# Substitutions in a minibinder against ribonuclease VapC

The target was ribonuclease VapC from the Terrabacteria group, a member of a family of bacterial RNA-cleaving toxins.

Target sequence: MRVLFDSSVIVAALVVSHPSHAACALQLNQALQQDIQGVISTHSLAEIYSVITRLPLQIPIRPQLAQQQLAVNLQHFEFVPLLVEDYQAAIAQMVSLNLPGGGIFDALIAQAAIKANVDKLLTLNPKHFNRLGEVIARLVQVPHFSKSL

The binding site combined a largely nonpolar stretch with a more polar flank. The former included the target's helix residues Val11 and Val51 and its loops at Ser17 to Ser20 and Leu55 to Gln58, with Arg54 alongside. The latter included Gly102, Asp106, Asn125, Lys127, His128 and Arg131. The binder, a helical protein of 75 residues, met this surface with its second and third helices and the loop between them.

Starting binder sequence: NEEERREELIKELGKEMIEEAKKVSKKLPEEKVKEIASVAHFLAVENSKGDSEEVLKEDVKDALKMLKAFLESQN

The two are predicted to dock like this:
Amino acid sequence: MRVLFDSSVIVAALVVSHPSHAACALQLNQALQQDIQGVISTHSLAEIYSVITRLPLQIPIRPQLAQQQLAVNLQHFEFVPLLVEDYQAAIAQMVSLNLPGGGIFDALIAQAAIKANVDKLLTLNPKHFNRLGEVIARLVQVPHFSKSL
Amino acid sequence: NEEERREELIKELGKEMIEEAKKVSKKLPEEKVKEIASVAHFLAVENSKGDSEEVLKEDVKDALKMLKAFLESQN
Repeated sequence: MRVLFDSSVIVAALVVSHPSHAACALQLNQALQQDIQGVISTHSLAEIYSVITRLPLQIPIRPQLAQQQLAVNLQHFEFVPLLVEDYQAAIAQMVSLNLPGGGIFDALIAQAAIKANVDKLLTLNPKHFNRLGEVIARLVQVPHFSKSL
Repeated sequence: NEEERREELIKELGKEMIEEAKKVSKKLPEEKVKEIASVAHFLAVENSKGDSEEVLKEDVKDALKMLKAFLESQN
């Protein structure tokens, strides 16, 4: 099974104080154990770095630690490069939906999911992807928050 | 201006998220609750960056719902 991880899921999996840490860490561990084929956009790599180095933690994640965490946790991931054609496709999609603004970044992740022919798109922001149309909405899965038993 | 209004709204939503988290949490230290809430708020704001005020409010509302569910599970 091929699973694309949105940046939100990776961020949660790397940050113990994140409310969804346990659910997202479980999913990331399945990719690390190669029980699933993890897939990630090259764009998400930059986004995760930017976010985790700015989180309001008592002990901030410094740039070198962020680099190490990405290298270790994504070591078995398939990386999906985004070319100009992918950006043009994402823009065209946003135009057809009449959706201005930051949703373009979600459209890029959705384009990566289509390009890589994934079975699932894991995200903590399902509404951001569901609005991109039924093809993407059918792929969307949210890691479930659960009690430890 | 509109940018200043958005920044003020973000600050108010963050304050509300921390206060709601303190009301729900019974076992965790207050500083830990504040950190968890602050992280949740920061990420909701990042997720809505460049989107409308309506998307910002919805993302913060969804983040608060997840935060409350998590804190309740820790009680």

All structures and binding effects described here came from computational prediction, not from laboratory measurement. Each design was built on, and compared with, the parent sequence, meaning the best one found up to that point.

## 1. S38A and A40E

Computed for S38A and A40E: weaker binding to the target. In the binder's second helix, Ala38 settled against the target's Pro56, which serine had only grazed. Glu40 kept the packing that alanine had made on the target's Pro19 and added a hydrogen bond to His18, but binder Leu43 lost contact with that histidine. The new bond may not have repaid the cost of placing a charge beside a nonpolar ring. Neither substitution was kept.

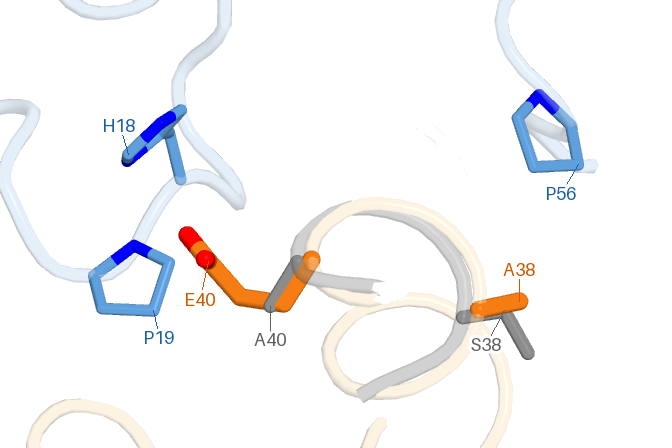
A40E and S38A near His18, Pro19 and Pro56, with old binder side chains in gray, new ones in orange and target residues in blue. Dashes in these pictures mark polar contacts in a single prediction; the discussion ignores those that don't recur across predictions.

## 2. V39E and D62E

With V39E and D62E, the binder's predicted affinity fell sharply. Glu62, in the third helix, preserved the salt bridge to the target's Lys127. Position 39 changed more, trading valine's packing on the target's Pro56 for a hydrogen bond to Ser17 and contact with Leu57. Binder Glu35 lost those same interactions, and Ile36 came away from Ser17. The new glutamate seemed to compete with its neighbours, making V39E the likelier cause. The parent sequence stayed.

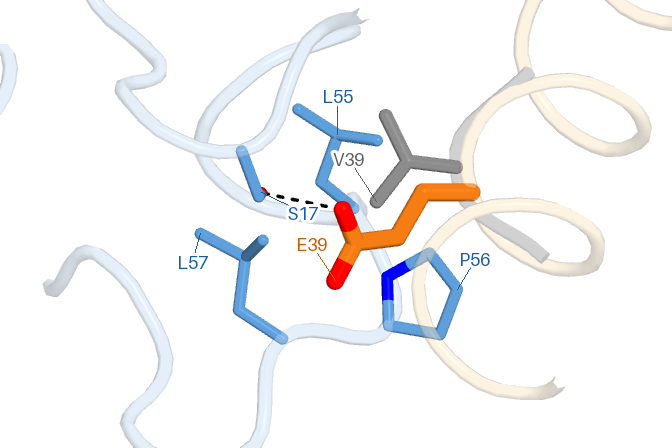
V39E beside the target's Ser17, Leu55, Pro56 and Leu57.

## 3. K34I and N47S

The check on K34I and N47S returned a rise in predicted affinity. Position 34, in the second helix, had no steady contact with the target as either lysine or isoleucine. Further along that helix, the shorter Ser47 gave up asparagine's hydrogen bond and packing with the target's Asn125, and only brushed Asn125 and His128. The contacts did not explain the gain. Both substitutions were carried into the new parent sequence.

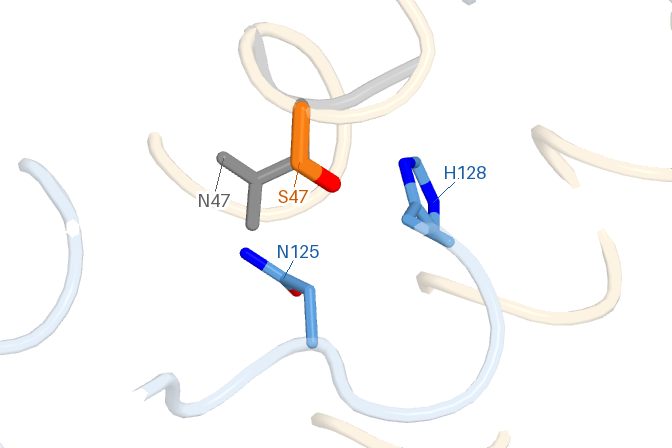
N47S beside the target's Asn125 and His128.

## 4. I36Q and S38I

Next came I36Q and S38I, which tended to worsen binding in the model. Ile38 rested on the target's Pro56, as serine did in the parent sequence. Gln36 still touched the target's Ser17 but lost isoleucine's contact with Pro19, a ring that probably suited a nonpolar partner better. Although binder Leu67 now reached Pro19, Glu35 lost its hold on Ser17 and Leu57. The pair was dropped.

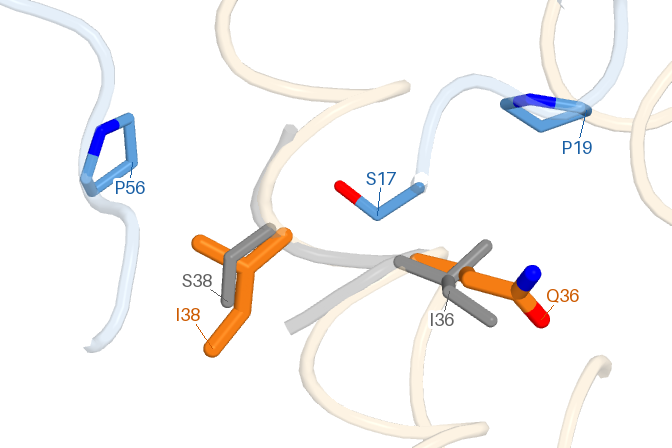
I36Q and S38I near the target's Ser17, Pro19 and Pro56.

## 5. G50S and F70Q

Once G50S and F70Q were present, the binder's modelled hold loosened greatly. Gly50, in the binder's loop, had formed a backbone-to-backbone hydrogen bond with the target's Gly102, whereas serine made only glancing contact there. Glycine permits backbone shapes that other residues resist, and this bond may have needed one. Gln70, in the third helix, still met the target's Pro19, though without an aromatic face, and binder Glu35 lost its bond to Ser17. Neither substitution was retained.

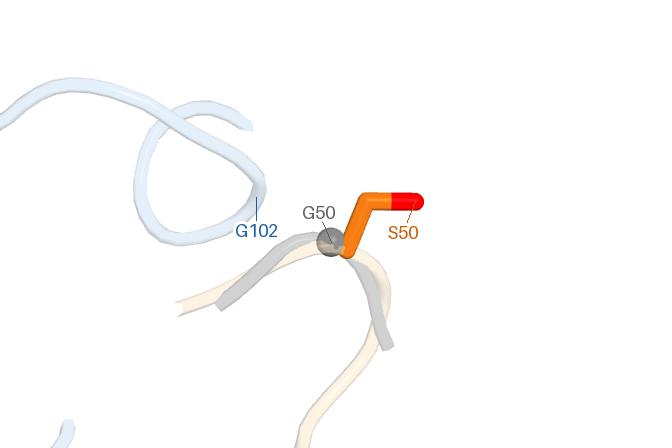
G50S beside the target's Gly102.

## 6. E35K and F70Y

E35K and F70Y gave what was predicted to be a poorer binder than the parent sequence. Glu35 had hydrogen-bonded to the target's Ser17 and the backbone of Gln58 while lying against Ser17 and Leu57. Lysine, which donates hydrogen bonds but cannot accept them through its charged tip, managed only a bond to Gln58. Binder Ile36 and Ser38 also lost contacts. Since Tyr70 still packed on the target's Pro19, the charge reversal looked more responsible. The design was set aside.

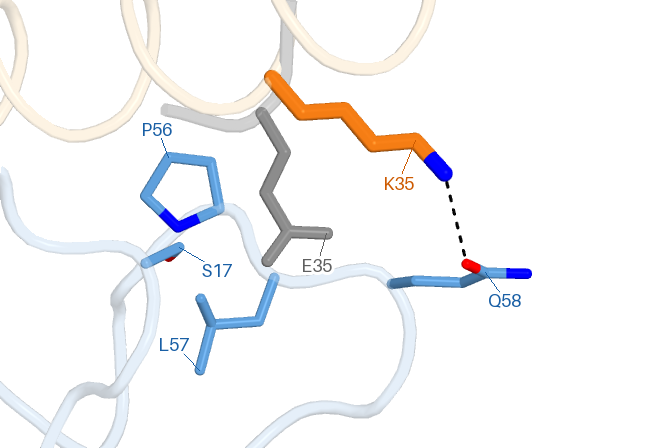
E35K among the target's Ser17, Pro56, Leu57 and Gln58.

## 7. K49I and E58M

For K49I and E58M, the computed result was weaker binding. Binder loop position 49 hardly reached the target's Gly102 before or after. In the third helix, Met58 still lay against the target's Lys127 but, being uncharged, could not keep glutamate's salt bridge. That loss was a plausible cause, though a cost from the nonpolar loop residue could not be excluded. The parent sequence was unchanged.

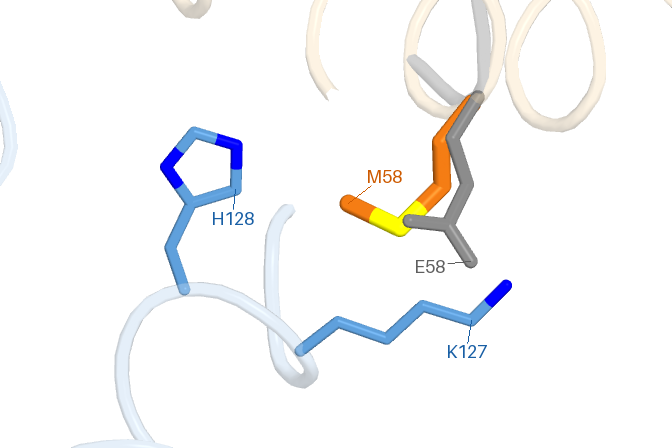
E58M near the target's Lys127 and His128.

## 8. L43M and D51M

When the binder carried L43M and D51M, its predicted affinity rose. In the second helix, Met43 kept leucine's contact with the target's Val11 and exchanged His18 and Leu55 for Val51, while binder Val39 shifted from Pro56 to His18. In the binder's loop, Asp51 had formed a salt bridge with the target's Arg131 but sat near the like-charged Asp106. Met51 had neither interaction, stayed against Gly102 and added packing on His128.

The flexible methionines may have fitted this surface better together, but neither could be credited alone. Both entered the parent sequence.

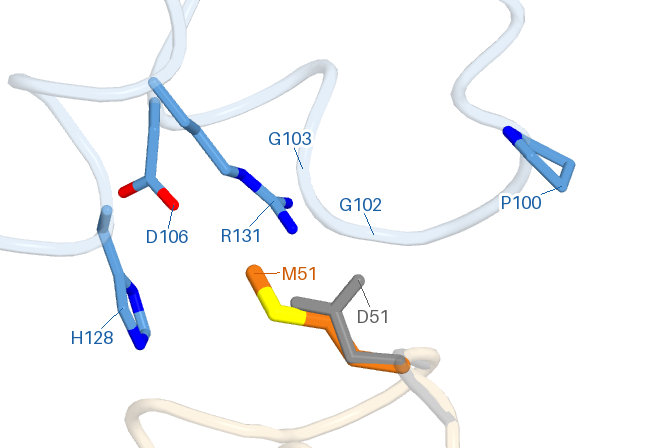
D51M near the target's Gly102, Asp106, His128 and Arg131.

## 9. S38N and D59A

Assessment of S38N and D59A showed predicted affinity going down. Asn38 packed on the target's Pro56 just as serine had. In the third helix, Asp59 had both hydrogen-bonded to the target's His128 and rested against it, whereas the short, nonpolar alanine made no steady contact. Losing that partner for the histidine was the more evident explanation. Neither substitution went forward.

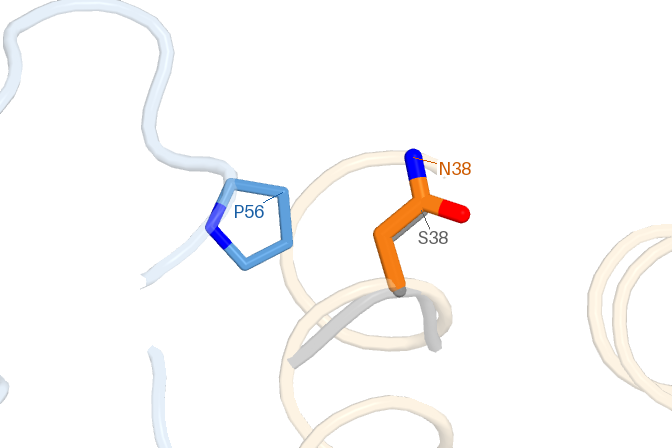
S38N beside the target's Pro56.

## 10. D62S and L67A

The next pair, D62S and L67A, tended to leave modelled binding alone. Both lay in the binder's third helix. Ser62 gave up aspartate's salt bridge with the target's Lys127, and position 67 only skimmed Pro19 as either residue. The bridge appeared dispensable, perhaps because binder Glu58 also paired with that lysine. With no gain, the parent sequence stood.

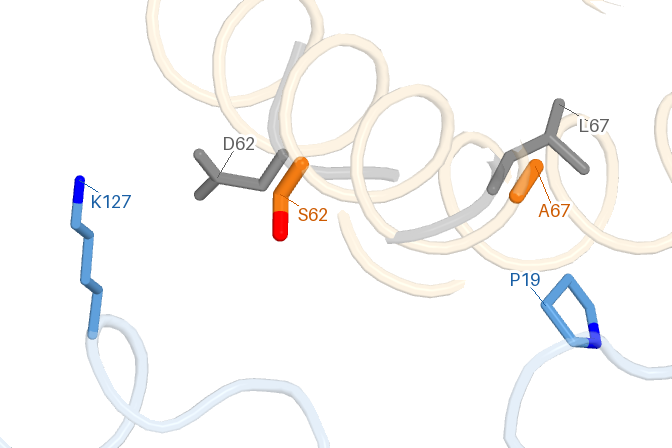
L67A and D62S near the target's Pro19 and Lys127.

## 11. I36Y and V39F

With I36Y and V39F in place, the binder's hold was predicted to loosen markedly. Val39 had touched the target's His18, and phenylalanine spread further, across Val15, Ser17, Leu55 and Leu57. However, Tyr36 lost isoleucine's contact with Pro19, binder Glu35 lost Leu57 and its bond to the Gln58 backbone, and Ser38 left Pro56. The aromatic rings probably crowded the second helix out of its close fit. Both were discarded.

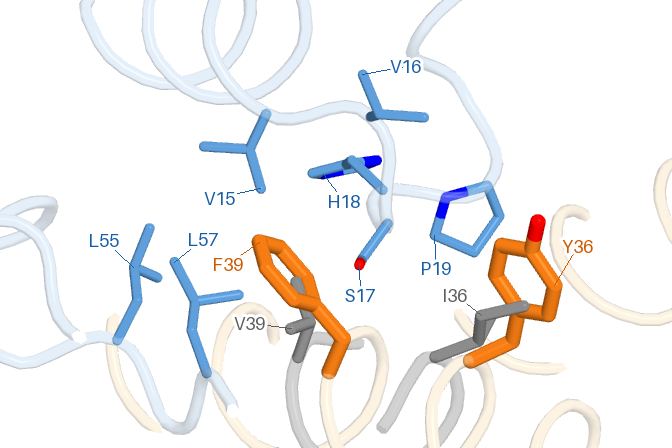
V39F and I36Y against the target's Val15 to Pro19, Leu55 and Leu57.

## 12. E31T and E46Y

E31T and E46Y, both in the second helix, yielded a binder expected to be on par with the parent sequence. Position 31 stayed at the fringe, scarcely touching the target's Gln58. Tyr46 replaced glutamate's salt bridge to the target's Arg54 with a hydrogen bond to Glu47 and packing on Glu47 and Val51. The new interactions may have roughly offset the old one. The pair was not adopted.

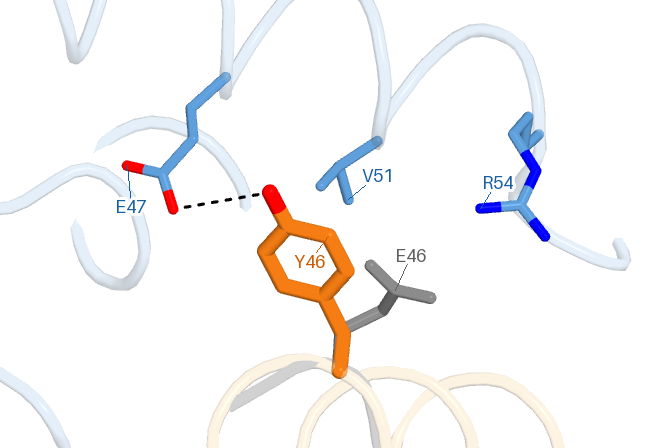
E46Y near the target's Glu47, Val51 and Arg54.

## 13. I36E and K49L

The calculation for I36E and K49L gave weaker binding. Like glutamine and tyrosine before it, Glu36 kept the target's Ser17 but lost Pro19, and binder Glu35 lost its bond to the Gln58 backbone. Binder Met43 gained contact with Leu55 and Leu67 with Pro19, evidently without making up the difference. Leu49 remained marginal to the target's Gly102. The pattern suggested that isoleucine's shape mattered at position 36, and the parent sequence stayed.

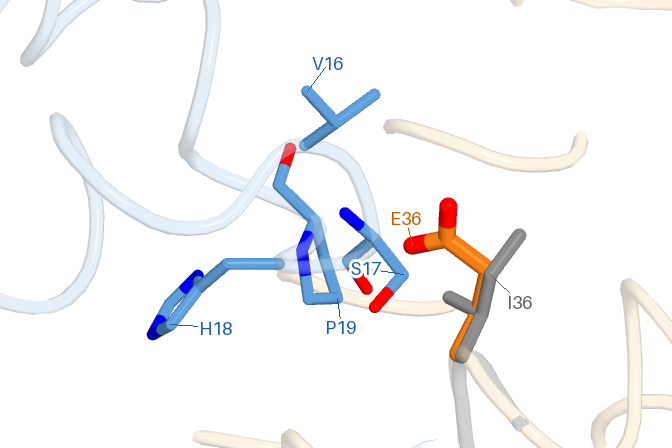
I36E beside the target's Val16, Ser17, His18 and Pro19.

## 14. E35N and D59Y

In a binder carrying E35N and D59Y, predicted affinity dropped steeply. The shorter, neutral Asn35 lost glutamate's hydrogen bonds to the target's Ser17 and Gln58 and only grazed those loops. Tyr59 kept both the bond and the packing with the target's His128, although binder Met51 lost that histidine and Ser38 lost Pro56. Glutamate's reach and charge probably mattered, but tyrosine's bulk may also have contributed. Neither substitution was kept.

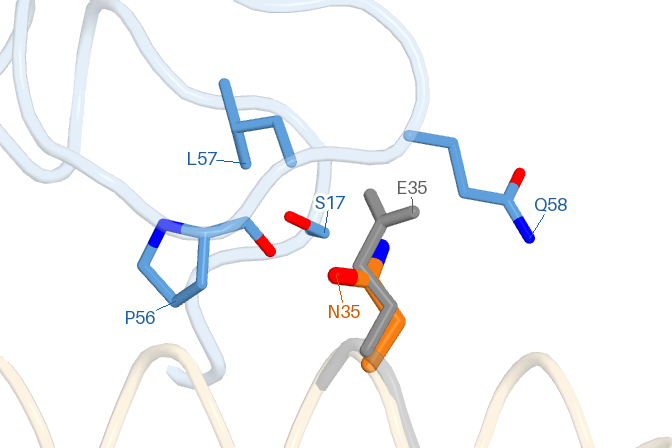
E35N among the target's Ser17, Pro56, Leu57 and Gln58.

## 15. M43V and E58D

Checking M43V and E58D left predicted affinity essentially flat. Val43 touched the target's His18 in place of methionine's Val11 and Val51, suggesting that this position accepted various nonpolar side chains. Asp58 preserved the salt bridge to the target's Lys127, which hinted, alongside design 7, that charge counted for more than length there. The parent sequence was retained.

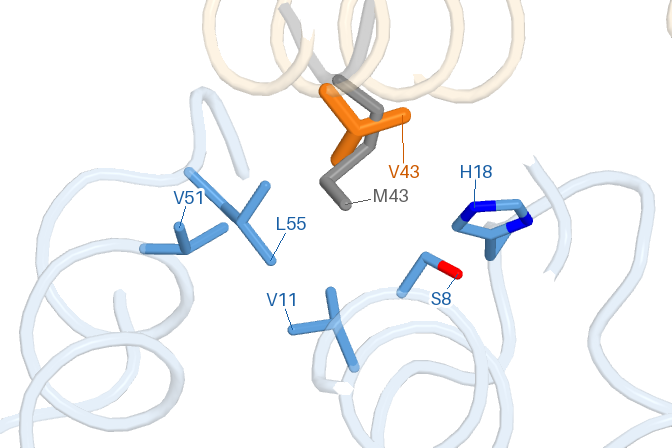
M43V near the target's Val11, His18, Val51 and Leu55.

## 16. M51D and M66E

M51D and M66E together tended to leave computed binding where it was. Binder Asp51 regained its salt bridge to the target's Arg131 and its closeness to Asp106, while losing methionine's contact with His128. Position 66, in the third helix, barely reached the target in either form. This reversal cast doubt on D51M as the sole source of the gain in design 8, unless M66E masked a loss. Neither substitution was adopted.

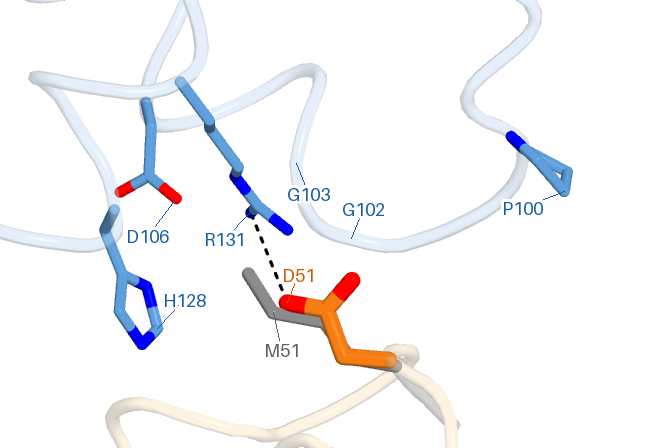
M51D near the target's Gly102, Asp106, His128 and Arg131.

## The resulting binder

Design 8 was the best overall, carrying K34I, L43M, N47S and D51M. It was predicted to bind better than the starting design, with a confidently modelled interface.

Final binder sequence: NEEERREELIKELGKEMIEEAKKVSKKLPEEKVIEIASVAHFMAVESSKGMSEEVLKEDVKDALKMLKAFLESQN

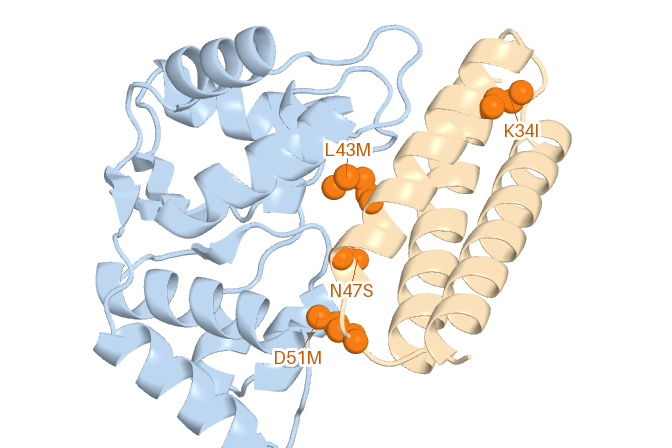
The whole final complex, with the target in pale blue, the binder in pale orange and side chains that differ from the start as orange spheres.

## What the target wanted from a binder

Because substitutions came in pairs, preferences at single positions remained inferences. In the binder's second helix, the predictions favored Glu35 bonding to the target's Ser17 and Gln58 backbone, Ile36 and a small Ala40 against Pro19, and a compact, nonpolar Val39. Binder Phe42, never varied, covered the target's Arg54 to Pro56. Position 43 suited a nonpolar side chain, while position 46 accepted glutamate or tyrosine.

Elsewhere in the binder, the predictions favored Gly50 for the backbone bond to the target's Gly102, an acidic residue at 58 for Lys127, Asp59 for His128 and Phe70 against Pro19. Position 51 tolerated methionine or aspartate, and the salt bridge from 62 appeared optional.

The predictions argued against charged or bulky replacements at binder positions 36 and 39, and against giving up Gly50. Above all, they disfavored disturbing Glu35, whose contacts were lost in many of the poorer designs, even when a neighbour gained new ones.